An arginine sat at the heart of this binding site, on a helix of the target, the small subunit of an NADPH nitrite reductase. A 63-residue minibinder approached it with its second and third helices.

Target sequence: MKQQVCHLSELTPFQGCGAWIGDQQAALFYLPGDEPHVYALQNWDPIGKAYVMARGIVGDVKGEPCVASPLYKQHFSLLTGQCVEKPDVALKTWRVLVEEGQVYVLLSETALA

Starting binder: MRVLRKFAGRISRLKKSPQLIRWVYLLAEDLYRAGVVETDEEADEALEDYLEDAIDAMERREQ

Modelled complex:
Amino acid sequence: MKQQVCHLSELTPFQGCGAWIGDQQAALFYLPGDEPHVYALQNWDPIGKAYVMARGIVGDVKGEPCVASPLYKQHFSLLTGQCVEKPDVALKTWRVLVEEGQVYVLLSETALA
Amino acid sequence: MRVLRKFAGRISRLKKSPQLIRWVYLLAEDLYRAGVVETDEEADEALEDYLEDAIDAMERREQ
């Protein structure tokens, strides 16, 4: 099962974009380059206790793409959702597919786990 | 906002400064809505750390 979320042209490189995935508030991040990817994380910052991850600052930690929360600067992996500074904390992630400019998220993969 | 004046020189040199300024106001609204800040002074303090990091990131990407 997959959900169509938006067109790739609606995303600004390196800036988060809020979206609904199912009934959950999420943040999408478009990272262009040689290996372009779109990442989806929950918008809730469980450390800062606010829906602000879409405002986060994209960067990397030791080569791994991350987003820093705007509140306390904790870095969350865009690949896994794991917090770098507090490894027992993680954000929910969704697997993202881009097909002919359309951005989809996979819902069934979380149901199969 | 006082935090925007503090960084005005660096902001004015960014190609995407209008987008950054809009982001700052949107984040401030989110923080008020969430109850994370209750005064303009608290908002300015929270936004200062954010804005410094955001400017750094945008400068690197525009270099």

That arginine, Arg55, had the target's nonpolar Val52, Ile57 and Pro70 nearby, and Lys73 offered a second positive charge. All structures and binding effects described here were computed, not measured. Each mutant was built from and compared with the reference, the best design up to that point.

## Mutant 1: Tyr50

Y50I, in binder helix 3, was predicted to be very harmful. Tyr50 had hydrogen-bonded to the target's Arg55 backbone and rested against Ile57 and Pro70, whereas the mutant could not be placed reliably. Isoleucine is shorter and has no hydroxyl, so it probably could not fill both roles.

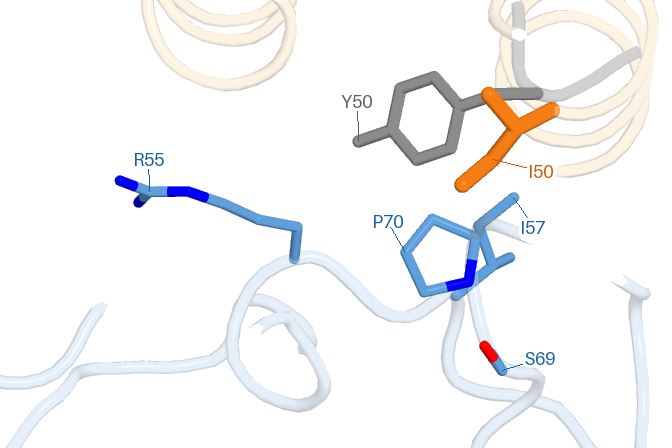
Y50I overlaid on the reference pose, with the old side chain gray, the new one orange, and target Arg55, Ile57, Ser69 and Pro70 blue. Throughout, dashed lines are the polar contacts of just the one model drawn; the text follows the consensus of the predictions, so the two can differ.

## Mutant 2: Gln19 and Arg61

Q19E/R61F lowered predicted affinity. Binder Gln19 had only grazed target Gln15, while Arg61 had lain against target Phe14 and hydrogen-bonded to the Val58 backbone. No dependable binding mode emerged, and neither replacement could be blamed alone.

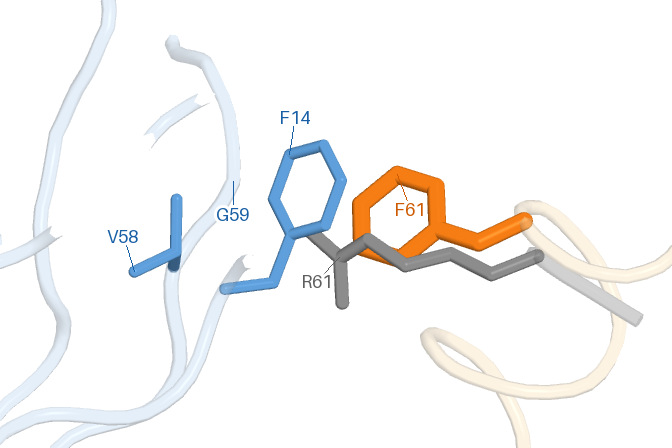
R61F beside target Phe14, Val58 and Gly59.

## Mutant 3: Ala54

A54L, in binder helix 3, was expected to enhance affinity and became the reference. Both side chains touched target Ile57, but the larger leucine plausibly covered more of that nonpolar strand residue.

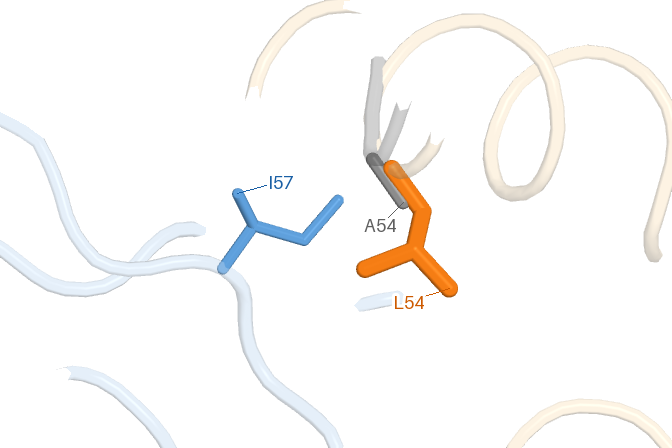
A54L next to target Ile57.

## Mutant 4: Val36 and Leu51

V36I/L51V scored above the reference, and both replacements were kept. In a binder loop, Val36 had skimmed target Gly48, Lys49, Ala50 and Leu71; Ile36 skimmed just Ala50 and Leu71. Binder position 51 made no lasting contact either way.

Elsewhere, binder Trp23 gained a hydrogen bond to the target's Arg55 backbone, and binder Leu31 eased off target Leu71. The helices may have settled differently, though the contacts did not clearly explain the gain.

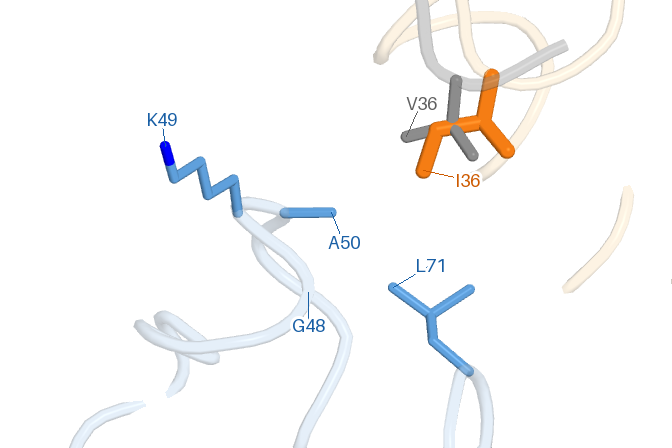
V36I near target Gly48, Lys49, Ala50 and Leu71.

## Mutant 5: Trp23 and Asp53

With W23D/D53I, predicted affinity decreased sharply. Binder Trp23 had covered target Gln15, Gly16, Ala54 and Arg55, and binder Asp53 had formed a salt bridge with target Lys73. Removing a broad ring and a charge pair together may explain why no convincing complex was found.

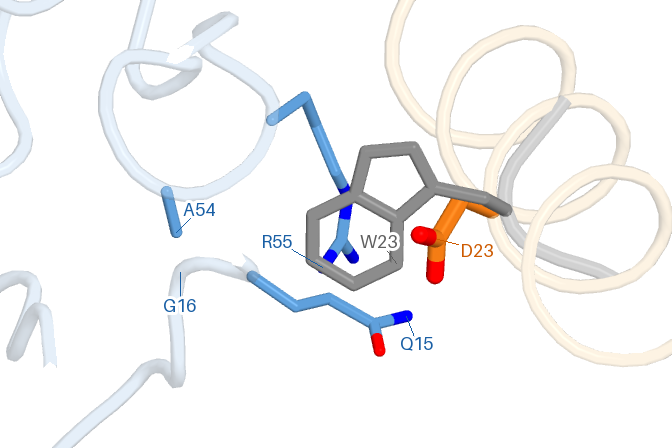
W23D overlaid on the reference pose, with target Gln15, Gly16, Ala54 and Arg55.

## Mutant 6: Asp53

D53A was predicted to be harmful. The salt bridge to target Lys73 disappeared, and alanine offered only a faint touch on target Ile57. This single replacement suggested that the charge pair was worth keeping.

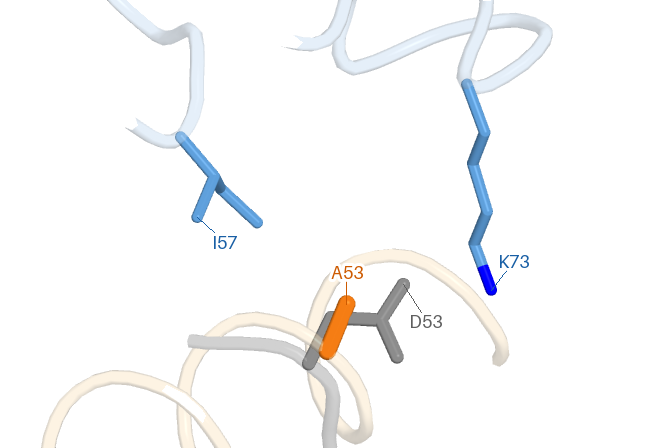
D53A with target Ile57 and Lys73.

## Mutant 7: Leu26

L26W, in binder helix 2, scored below the reference. Tryptophan leaned on target Arg55 as leucine had, but binder Trp23 lost contact with target Ala54. Two bulky rings a helical turn apart may have crowded each other.

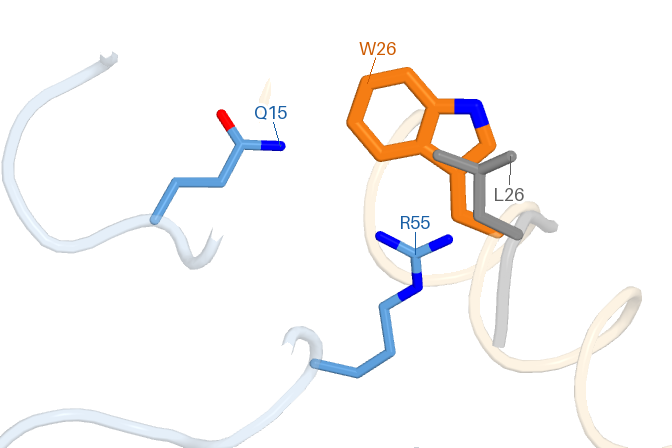
L26W beside target Gln15 and Arg55.

## Mutant 8: Leu27

L27F left predicted affinity about the same and was not kept. Phenylalanine retained leucine's contacts with target Val52, Arg55 and Pro70 and also reached Leu71. However, binder Trp23 lost its contact with target Ala54 and its bond to the Arg55 backbone, perhaps offsetting the added surface.

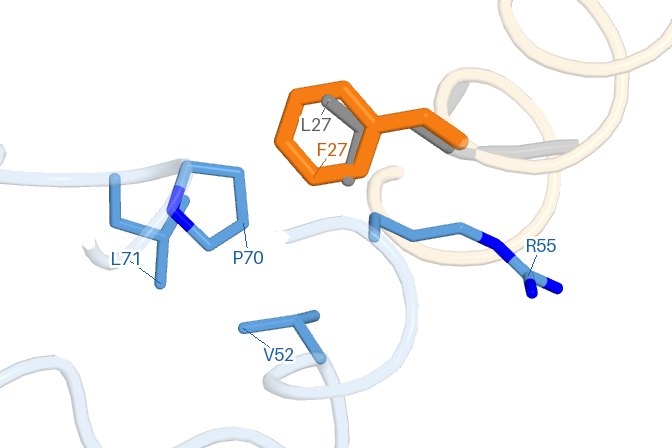
L27F among target Val52, Arg55, Pro70 and Leu71.

## Mutant 9: Trp23

W23Q, in binder helix 2, greatly increased predicted affinity and was carried forward. Tryptophan had spread over target Gln15, Gly16, Ala54 and Arg55, bonding to the Arg55 backbone. Glutamine stayed against Arg55 but bonded to the target's Ala54 backbone instead. Binder Gln19 also gained a backbone hydrogen bond to target Gln15.

A slim, flexible polar side chain probably suited these exposed backbone groups better than a rigid ring, even though it touched less of the target.

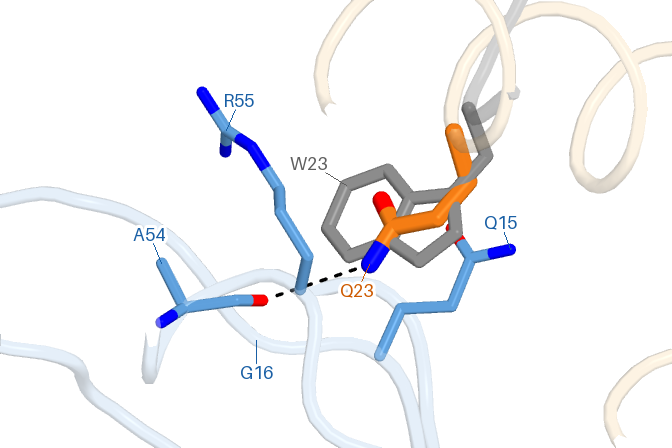
W23Q with target Gln15, Gly16, Ala54 and Arg55.

## Mutant 10: Arg61

R61V was predicted to be harmless but no better, so the reference stood. Valine still met target Phe14 but lost arginine's hydrogen bond to the Val58 backbone. Meanwhile, binder Gln23 picked up target Gln15 and a bond to the Gly16 backbone. The lost bond was apparently either dispensable or compensated.

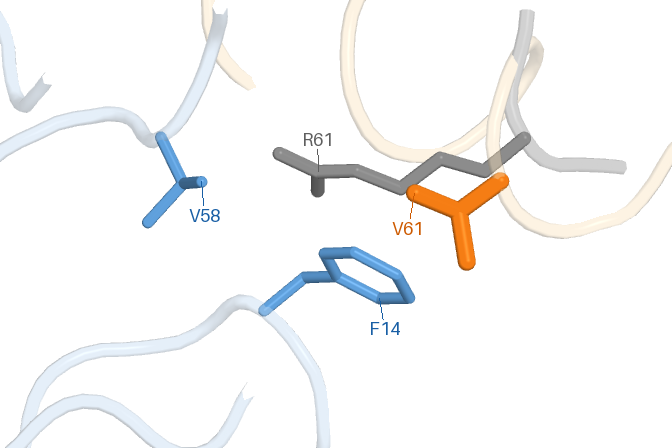
R61V beside target Phe14 and Val58.

## Mutant 11: Leu27 revisited

L27F, now alongside binder Gln23, again scored level with the reference and was left out. The ring added target Leu71 to leucine's contacts, and Gln23 reached target Gln15. Extra contact did not translate into higher predicted affinity.

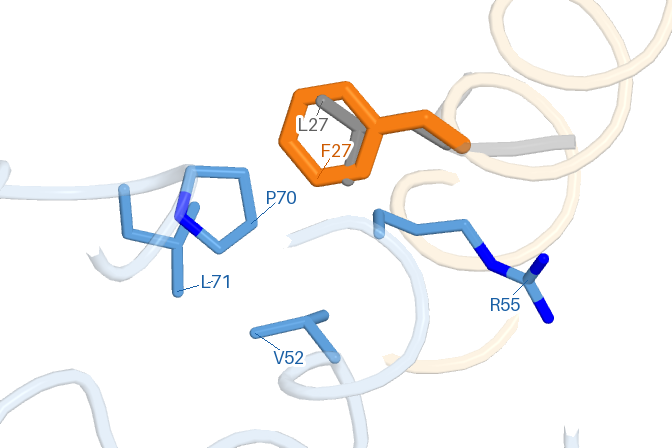
L27F with target Val52, Arg55, Pro70 and Leu71.

## Mutant 12: Gln23

Q23R made little difference to predicted affinity, and glutamine stayed. Arginine traded the contacts with target Ala54 and Arg55 for contact with Gln15 and a hydrogen bond to the Gly56 backbone. Binder Asp49 settled against target Lys73, while binder Gln19 lost its bond to target Gln15. Another flexible hydrogen-bond donor seemed able to serve here through a different backbone partner.

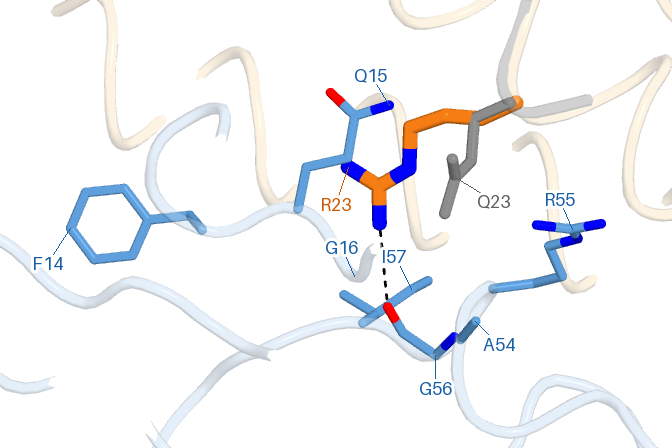
Q23R amid target residues including Gln15, Ala54, Arg55 and Gly56.

## Mutant 13: Leu31

L31R, in binder helix 2, was expected to reduce affinity severely. Leucine had only brushed target Leu71, yet the mutant had no trustworthy bound position. So slight a contact did not explain the loss; a charge here may have disturbed the binder's own packing.

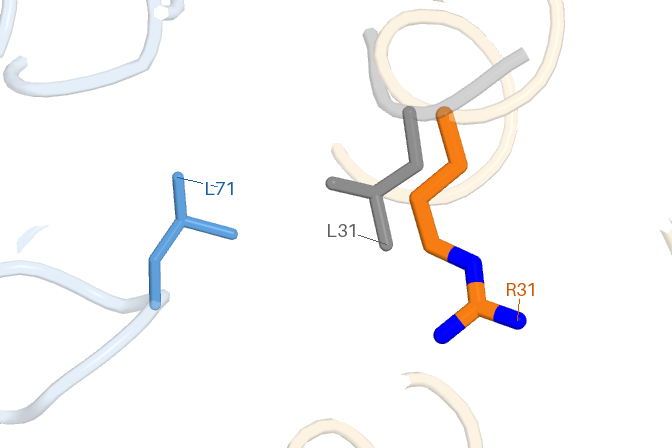
L31R overlaid on the reference pose, near target Leu71.

## Mutant 14: Pro18

P18D was predicted to be neutral and was not adopted. Neither residue at this helix 2 position engaged the target consistently. Binder Gln23 gained a bond to the target's Arg55 backbone, without evident benefit.

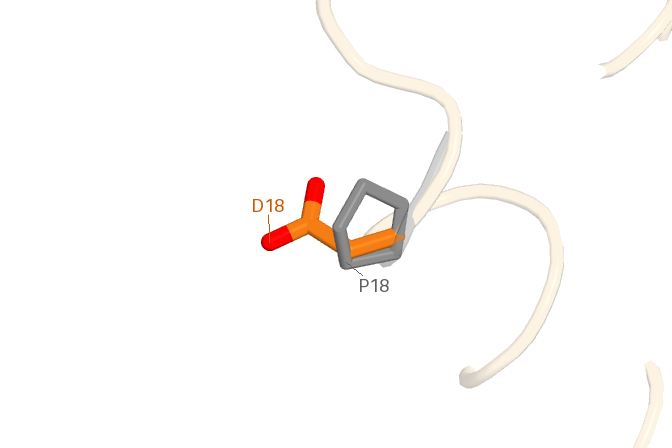
P18D, with no target residue close enough to draw.

## Mutant 15: Pro18 and Gln23

P18A/Q23R scored about even with the reference, which was retained. Binder position 18 still made no stable contact, and Arg23 again exchanged target Ala54 and Arg55 for Gln15 and the Gly56 backbone. Binder Asp49 and Gln19 changed as with Q23R alone, and binder Ile36 lost its packing against target Leu71.

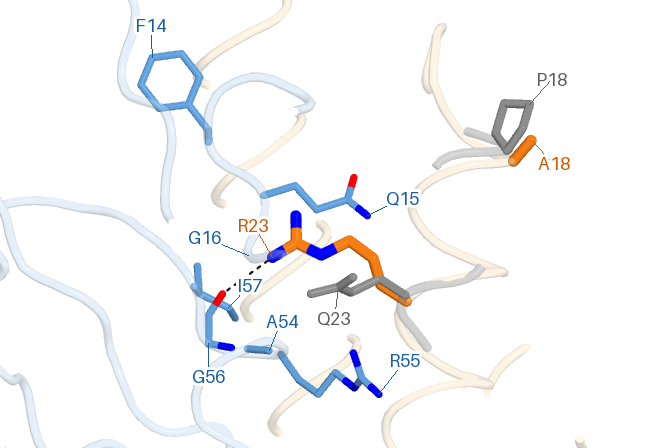
P18A/Q23R, with target residues including Gln15, Ala54, Arg55 and Gly56.

## Mutant 16: Asp49 and Tyr50

For D49Q/Y50E, predicted affinity was far lower. Binder Asp49 had scarcely reached target Lys73, whereas Tyr50 had bonded to the target's Arg55 backbone and nestled against Arg55, Ile57 and Pro70. The mutant's placement was uncertain. Exchanging the ring for a charge beside nonpolar residues was the likelier cause, consistent with Y50I, although neither replacement was tested alone.

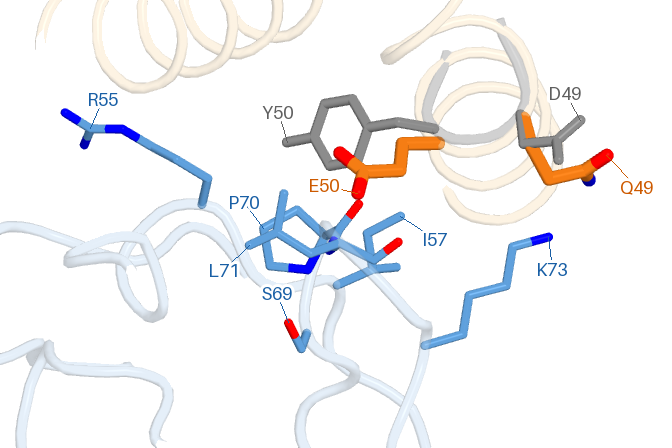
D49Q/Y50E overlaid on the reference pose, with target residues including Arg55, Ile57, Pro70 and Lys73.

## The best design

Mutant 9 was the best overall, carrying W23Q/V36I/L51V/A54L. It scored far above the start, and its interface was predicted with confidence.

Final binder: MRVLRKFAGRISRLKKSPQLIRQVYLLAEDLYRAGIVETDEEADEALEDYVEDLIDAMERREQ

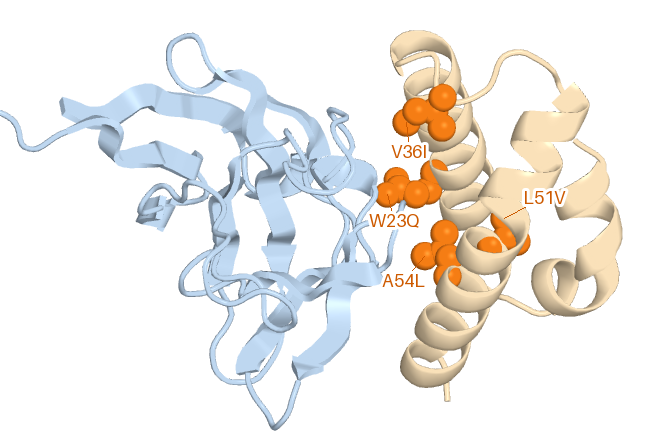
The final complex, with the target pale blue, the binder pale orange and side chains that differ from the start as orange spheres.

## What this target wanted

The predictions favored a binder that surrounded target Arg55. From helix 2, Leu26 and Leu27 packed against it, while Asp30, never varied, supplied a salt bridge. Binder position 23 did best with a flexible donor to the target backbone, either glutamine or arginine, and position 27 accepted leucine or phenylalanine.

On helix 3, they favored Tyr50 for its combined packing and hydrogen bond, Asp53 opposite target Lys73, and Leu54 against target Ile57. Binder Ile36 and Val51 were favored as a pair. Binder position 18 was tolerant, and position 61 could meet target Phe14 with arginine or valine.

The binder changes to avoid, by these predictions, were losing Tyr50, removing the charge at 53, placing tryptophan at 23 or 26, putting arginine at 31, and combining Glu19 with Phe61.